# Mutating a minibinder against NatA

The target is the N-terminal amino-acid N(alpha)-acetyltransferase NatA.

Target sequence: MNIRNARPEDLMNMQHCNLLCLPENYQMKYYFYHGLSWPQLSYIAEDENGKIVGYVLAKMEEDPDDVPHGHITSLAVKRSHRRLGLAQKLMDQASRAMIENFNAKYVSLHVRKSNRAALHLYSNTLKFQISEVEPKYYADGEDAYAMKRDLAHMADELRKPGVRVSGQDASSGQSPSGPGDQERESERDSGGESKELSEVSEATESTDVKDSSSDSQ

Starting binder sequence: EDDEIRKKFAELLSKFIEGQKKLQKSGPDPKSIYEFFLEFWRLFRPIMESASPSGRKALRKFLKAFADQ

A model of the two together, with the target as the first chain:
Amino acid sequence: MNIRNARPEDLMNMQHCNLLCLPENYQMKYYFYHGLSWPQLSYIAEDENGKIVGYVLAKMEEDPDDVPHGHITSLAVKRSHRRLGLAQKLMDQASRAMIENFNAKYVSLHVRKSNRAALHLYSNTLKFQISEVEPKYYADGEDAYAMKRDLAHMADELRKPGVRVSGQDASSGQSPSGPGDQERESERDSGGESKELSEVSEATESTDVKDSSSDSQ
Amino acid sequence: EDDEIRKKFAELLSKFIEGQKKLQKSGPDPKSIYEFFLEFWRLFRPIMESASPSGRKALRKFLKAFADQ
């Protein structure tokens, strides 16, 4: 099993995995939007033959009234490869990339209220907390939990590898958070409204880690 | 500067939108859709990388608006 950064060559296979695993599906142009805007943030899991068995699609939210934060647009693991900790690994890798590249302070997602396996992963394993309930978030009318995970602990762990208080090591790595800091100036100045409703259809972050896909496998 | 980057971006995106319309009319297979997006990814990436941070924000808004159509 290998987890690596998604490349443009992977986008069709990521979309196919999405179609097999989740009811909410995205057009290729939306994958293109993620890959061009935040090339560092999406990851795939692949088997020993290089076949994709899971992915995470992630972005930064650009809200001018908030600290820098990421969003998980979609997470899926094929049923054949569940119970291997892949969803946790994918989520943690995306979260690390958000911290290192964009100085993210938290990451958010939406999940169907009925998706018990995903709720267990996010709440119990990954320590996300429910921040609100969004009624009729999904196209079929199901409500979502909006959930957030504080990234301060992970950020502290990333700073510890043998360094003093020196940004010099970070400078050799092109200050991993430096580029992300540039992205922190949120552009959503005008958003005073909570209309991320245009993202309602995008918020198909039903994930599955354990047994969410019901089906069509 | 930013204005020139926006002009190059707008030219490429206009060609991309026009090409997408042609693909939709022809009922394209998945490989043709993929090759189309891969080509434009290769063209847009250097523009994104050369832009200032504020320029990249503007380009991302444009990409989002396009993707939401």
């Amino acid at each position: 099993m290998n987890i690596r950064n998604a490349r443009p060559e992977d986008l069709m296979n990521m979309q196919h995995c999405n179609l097999l695993c989740l009811p909410e599906n995205y057009q290729m142009k939306y994958y293109f939007y993620h890959g061009l805007s935040w090339p560092q943030l999406s990851y795939i899991a692949e088997d020993e033959n290089g076949k994709i068995v899971g992915y995470v699609l992630a972005k930064m939210e650009e809200d001018p009234d908030d600290v820098p934060h990421g969003h998980i647009t979609s997470l899926a693991v094929k049923r054949s490869h569940r119970r291997l900790g892949l969803a946790q690994k994918l989520m943690d890798q995306a979260s690390r990339a958000m911290i290192e590249n964009f100085n993210a302070k938290y990451v958010s997602l939406h999940v169907r209220k009925s998706n018990r396996a995903a709720l267990h992963l996010y709440s119990n394993t990954l320590k996300f907390q429910i921040s609100e309930v969004e009624p009729k978030y999904y196209a079929d009318g199901e409500d979502a939990y909006a959930m957030k995970r504080d990234l301060a602990h992970m950020a502290d762990e990333l700073r510890k590898p043998g360094v003093r208080v020196s940004g010099q090591d970070a400078s050799s790595g092109q200050s991993p958070s430096g580029p992300g800091d540039q992205e922190r100036e949120s552009e959503r100045d005008s958003g005073g409204e909570s209309k991320e409703l245009s993202e309602v259809s995008e918020a198909t972050e039903s994930t599955d880690v354990k047994d969410s896909s019901s089906d069509s496998q | 500067e930013d204005d020139e980057i926006r002009k190059k971006f707008a030219e490429l995106l206009s060609k991309f939108i026009e090409g997408q319309k042609k693909l939709q009319k022809s009922g394209p297979d998945p490989k043709s859709i993929y090759e189309f997006f891969l080509e434009f990814w290769r063209l847009f990436r250097p523009i994104m990388e050369s832009a200032s941070p504020s320029g990249r924000k503007a380009l991302r808004k444009f990409l989002k608006a396009f993707a939401d159509q």

All structures and binding outcomes here are computed predictions, not experimental measurements.

## 1. Positions 16, 60 and 66

With the starting binder as the baseline, what do F16W, R60I and F66Q do together?

The mutant is predicted to bind far more weakly. The binder shifts, and its Trp16 loses the contact Phe16 makes with target Phe32. Ile60 still meets target Ser37 and Trp38 but, being uncharged, cannot replace Arg60's salt bridge to target Glu62. In the same third helix, Gln66 only grazes target Lys29, where Phe66 rests. Any of these losses could contribute.

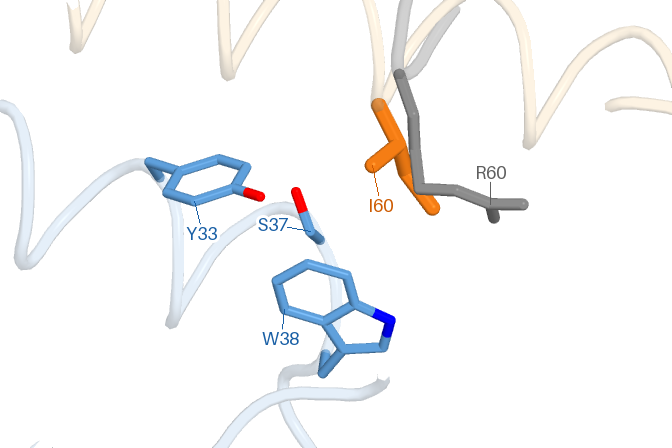
R60I near target Tyr33, Ser37 and Trp38, with the old binder laid onto the new pose, the old side chain gray, the new one orange and target residues blue. Dashes in these pictures mark polar contacts in a single prediction; the text counts only contacts that most of the models share.

## 2. Positions 38, 60 and 69

How does the binder fare with L38V, R60Y and Q69L?

It scores far below the baseline. No reliable placement emerges, so its contacts are unknown. In the baseline, binder Leu38 lies against target Pro8, while the terminal Gln69 just brushes target Lys29. Tyrosine lacks Arg60's charge, a possible cost beside target Glu62.

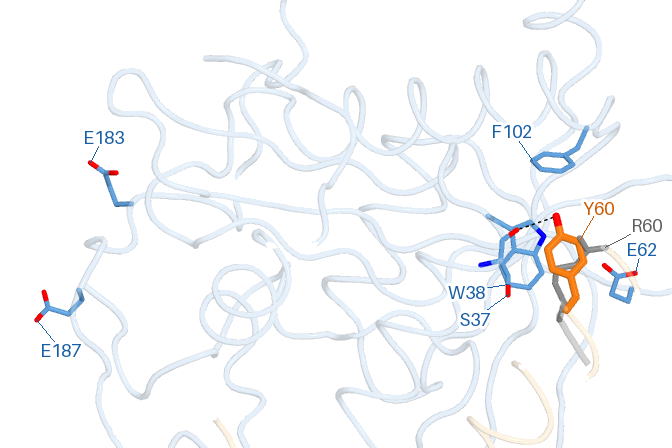
R60Y with target Ser37, Trp38, Glu62, Phe102, Glu183 and Glu187.

## 3. Positions 38, 57 and 60

What happens when R60Y comes with L38Q and K57R?

Predicted binding is greatly reduced, and the binder's position is uncertain. Gln38 brings a polar amide to a site that faces nonpolar target Pro8. Arg57 keeps the charge of Lys57, which sits at the edge of target Glu62, but evidently does not offset the other changes.

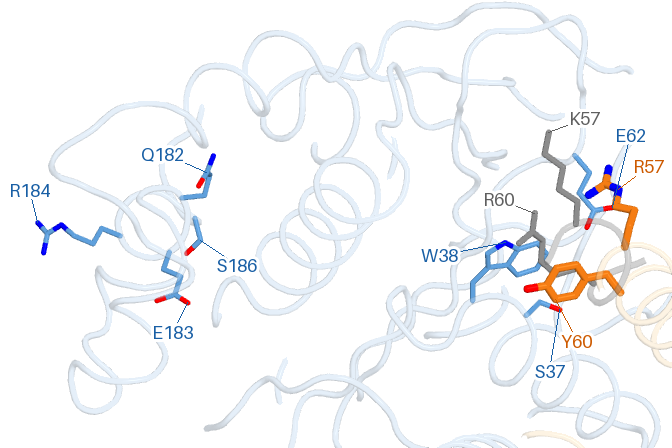
R60Y and K57R with target Ser37, Trp38, Glu62, Gln182, Glu183, Arg184 and Ser186.

## 4. Positions 58, 60 and 64

How do A58Y, R60S and K64F affect the third helix's fit?

They are predicted to impair binding severely, leaving no dependable model of the complex. Binder Ala58 has no lasting contact to lose. Serine, however, is short and neutral where Arg60 reaches target Glu62, and a rigid ring replaces the flexible Lys64 chain lying against target Tyr33.

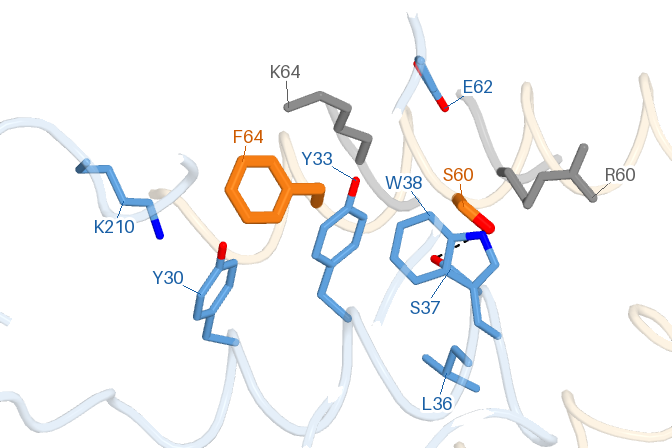
R60S and K64F with target Tyr30, Tyr33, Leu36, Ser37, Trp38, Glu62 and Lys210.

## 5. Positions 16, 56 and 60

Where do F16Y, R56Y and R60T leave the design?

This mutant falls far below the baseline in predicted binding and cannot be placed with confidence. Tyr16 adds a hydroxyl to the first-helix ring that meets target Phe32. The other mutations remove positive charge, from Arg56, which makes no regular contact, and from salt-bridging Arg60. Their effects cannot be separated.

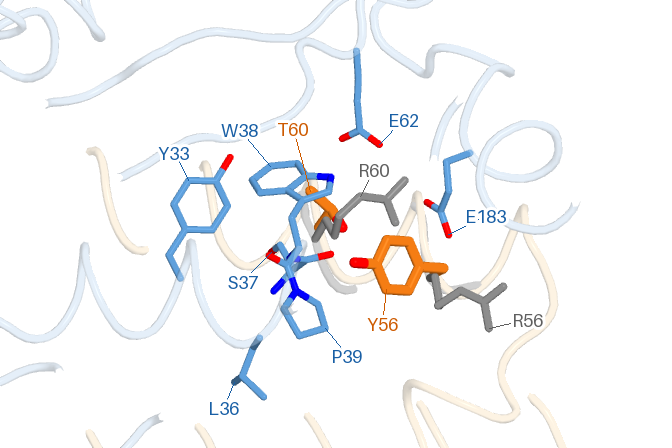
R60T and R56Y with target Tyr33, Leu36, Ser37, Trp38, Pro39, Glu62 and Glu183, the mutant laid onto the earlier design's pose.

## 6. Positions 16, 45 and 61

What is the effect of F16D, R45L and K61E?

Predicted binding drops sharply. Binder Asp16, small and charged, gives up the aromatic contact with target Phe32, and Leu45 in the second helix misses target Pro39, which the longer Arg45 reaches. Position 61 stays clear of the target with either charge. Binder Ala67 also loses target Tyr33, so the disturbance extends beyond the mutated sites.

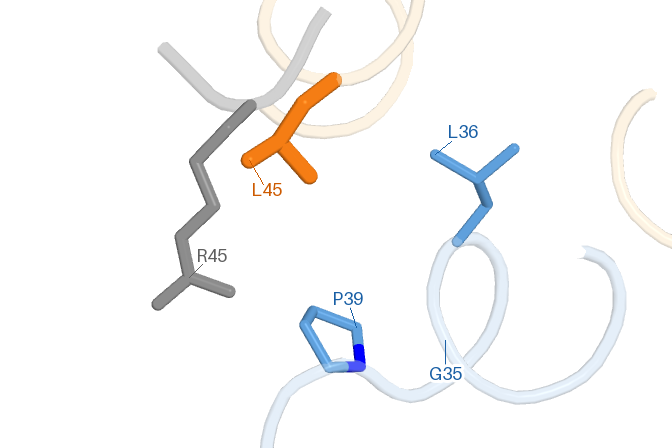
R45L with target Gly35, Leu36 and Pro39.

## 7. Positions 16, 31 and 38

How does F16W perform alongside K31N and L38G?

The combination scores far below the baseline. Trp16 does meet target Phe32 here, but Asn31 loses Lys31's faint contact with target Met12, and Gly38 has no side chain to offer target Pro8. Glycine may also loosen the second helix. The binder moves, its Tyr34 losing a hydrogen bond to the backbone of target Glu9 and its Phe37 leaving target Lys29.

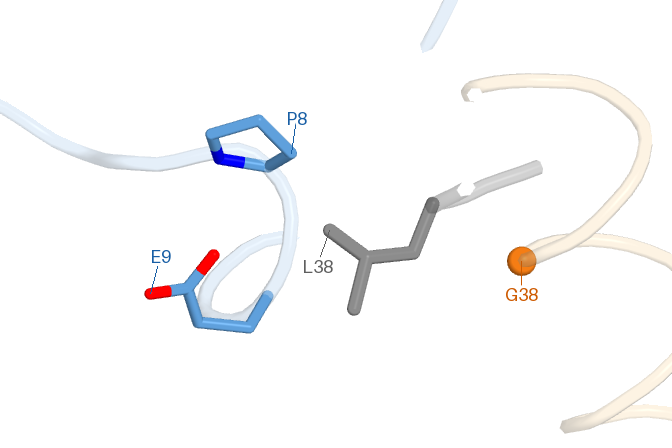
L38G with target Pro8 and Glu9.

## 8. Positions 40, 42 and 61

What follows from F40H, R42S and K61R?

Much weaker binding is predicted, with no trustworthy arrangement of the two chains. Of the original binder residues, only Phe40 makes substantial contact, against target Phe32; Arg42 skims target Glu9, and Lys61 stays off the target. Histidine may be too polar for that site, though the mutant does not isolate it.

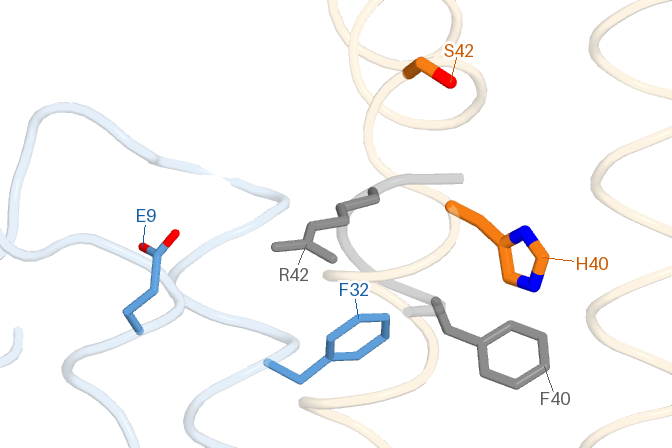
F40H and R42S with target Glu9 and Phe32, the mutant laid onto the earlier design's pose.

## 9. Positions 31, 60 and 61

How do K31Y, R60K and K61A compare with the baseline?

Predicted binding is much reduced. Yet binder Lys60 keeps both the salt bridge to target Glu62 and the contacts with target Ser37 and Trp38. Tyr31 forfeits only a marginal touch on target Met12, and position 61 remains out of contact. The contacts do not explain so large a drop.

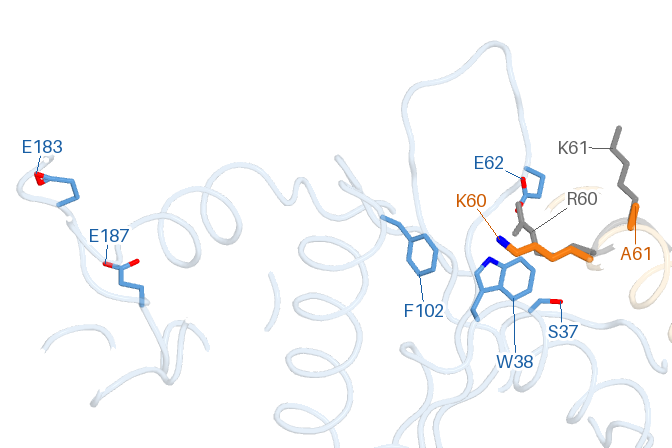
R60K and K61A with target Ser37, Trp38, Glu62, Phe102, Glu183 and Glu187.

## 10. Positions 34, 40 and 44

What do Y34E, F40Y and F44L do in the second helix?

They are predicted to improve binding, and all three pass into the new baseline. Binder Glu34 only grazes target Glu9 and Met12, dropping Tyr34's hydrogen bond to the Glu9 backbone. Tyr40 and Leu44 both let go of target Phe32, though Leu44 keeps target Leu36. Elsewhere, binder Phe37 loses target Lys29 while Arg45 gains target Leu36.

With so much contact lost, the gain has no obvious explanation. A smaller hydrophobic residue at 44 may let the helix settle against target Leu36.

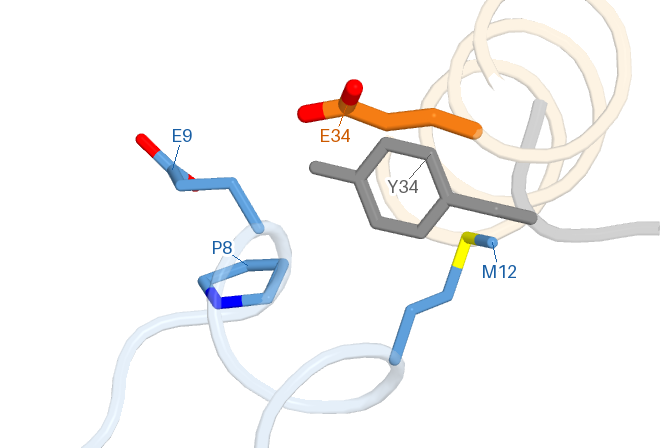
Y34E with target Pro8, Glu9 and Met12.

## 11. Positions 34, 38 and 60

Starting from this baseline, what comes of E34D, L38N and R60K?

The mutant scores far below it, and its binding geometry is unresolved. Asp34 and Lys60 preserve charge but shorten the binder's reach, while Asn38 puts a polar group where leucine covers target Pro8. Both aspartate and asparagine are also poorer helix formers than the residues they replace, which could matter.

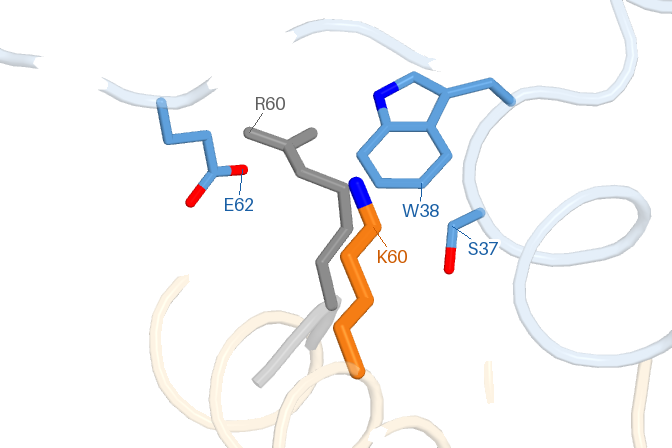
R60K with target Ser37, Trp38 and Glu62.

## 12. Positions 33 and 45

Which way do I33L and R45T move the prediction?

The mutant is predicted to bind more weakly. In this baseline, binder Ile33 rests on target Met12, a contact that the differently branched leucine fails to hold. Arg45 lies along target Leu36 and Pro39 and hydrogen-bonds to the Leu36 backbone, whereas Thr45 hardly reaches Leu36. As with R45L, a shorter side chain seems a poor substitute.

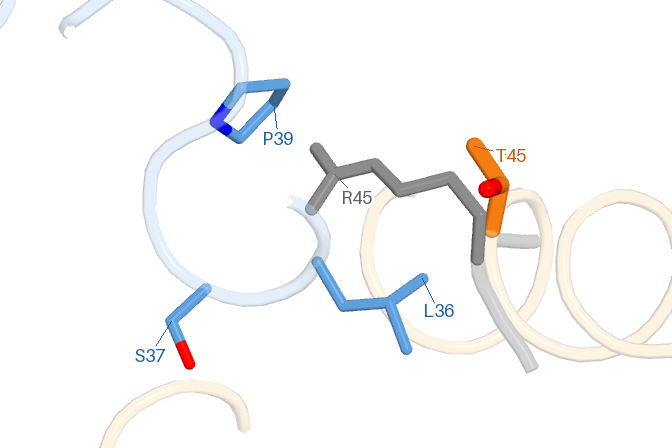
R45T with target Leu36, Ser37 and Pro39.

## 13. Positions 33, 60 and 63

What results from I33W, R60L and L63I?

Predicted binding is greatly reduced. Most contacts survive: binder Trp33 keeps target Met12, Ile63 keeps target Tyr33 and Leu36, and Leu60 touches target Ser37, Trp38 and Glu62. Binder Arg56 even gains a hydrogen bond to the backbone of target Ser37. The salt bridge is gone, a plausible cost, although mutant 9 shows that keeping it is not sufficient.

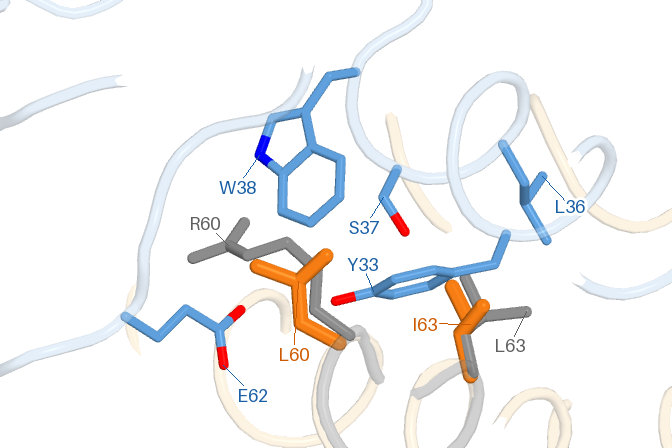
R60L and L63I with target Tyr33, Leu36, Ser37, Trp38 and Glu62, the old binder laid onto the new pose.

## 14. Positions 38 and 66

How does the baseline respond to L38V and F66Y?

Predicted binding is improved, and both mutations are carried forward. Binder Val38 stays on target Pro8 and adds target Glu9. Tyr66 keeps an aromatic ring against target Lys29, and binder Met48 newly meets target Leu36. A compact nonpolar residue at 38 may allow a closer fit, though either mutation could be responsible. L38V also appears in mutant 2, so that loss probably reflects its companions or the earlier baseline.

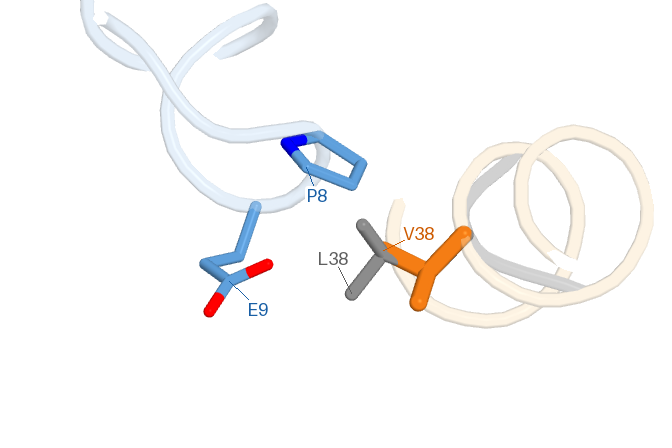
L38V with target Pro8 and Glu9, the old binder laid onto the new pose.

## 15. Positions 34, 57 and 66

What do E34D, K57R and Y66I do to the updated baseline?

This mutant scores below it. Binder Glu34 now lies against target Met12 and Lys57 against target Glu62, and both replacements reduce these contacts to a light touch. Ile66 trades the ring's contact with target Lys29 for a hydrogen bond from its own backbone, while binder Gln69 loses such a bond to Lys29. Binder Tyr40 gains target Phe32, apparently too little to compensate.

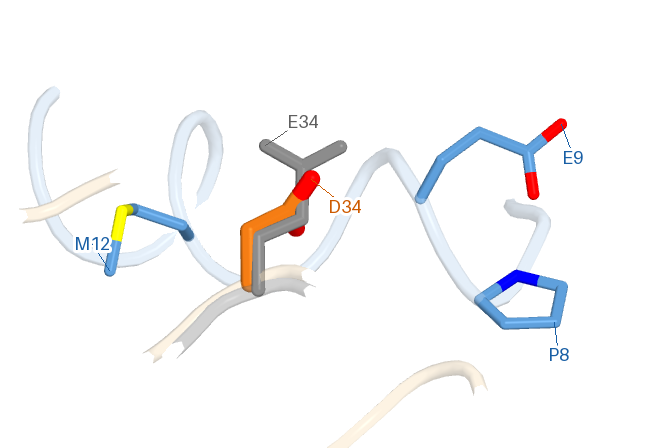
E34D with target Pro8, Glu9 and Met12.

## What the predictions favor

The best design is mutant 14, which carries Y34E, L38V, F40Y, F44L and F66Y. It scores far above the starting binder, with a confidently modelled interface.

Final binder sequence: EDDEIRKKFAELLSKFIEGQKKLQKSGPDPKSIEEFFVEYWRLLRPIMESASPSGRKALRKFLKAYADQ

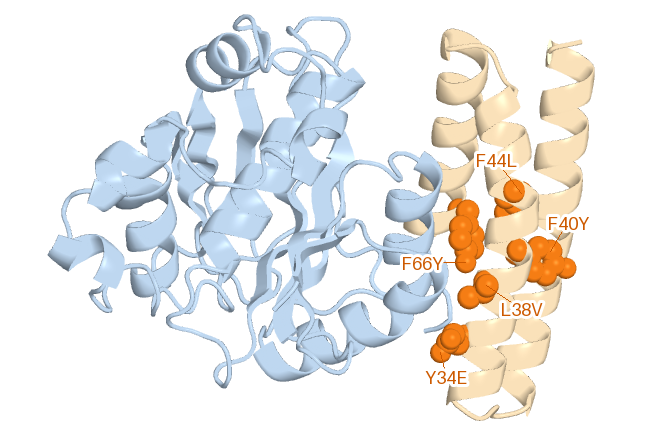
The whole final complex, with the target pale blue, the binder pale orange and side chains that differ from the start as orange spheres.

The predictions favor a hydrophobic surface over target Phe32 and Leu36, supplied by binder Phe16, Phe37, Trp41, Leu44, Met48 and Leu63. Trp41, never mutated, also reaches target Pro8, Leu11 and Gly35. Binder Lys64 and Ala67 help cover target Tyr33.

Around this center, the favored residues are nonpolar Val38 at target Pro8, Ile33 and Glu34 at target Met12, long Arg45 at target Leu36, and aromatic Tyr66 at target Lys29. Arg60 pairs with target Glu62, with Lys57 alongside. Every mutant replacing Arg60, even with lysine, scores far lower.

Because mutations always come in groups, no single preference is proven. Still, the predictions argue against replacing Arg60 or Phe16, shortening Arg45 or Glu34, putting glycine or a polar residue at 38, and removing the ring at 66.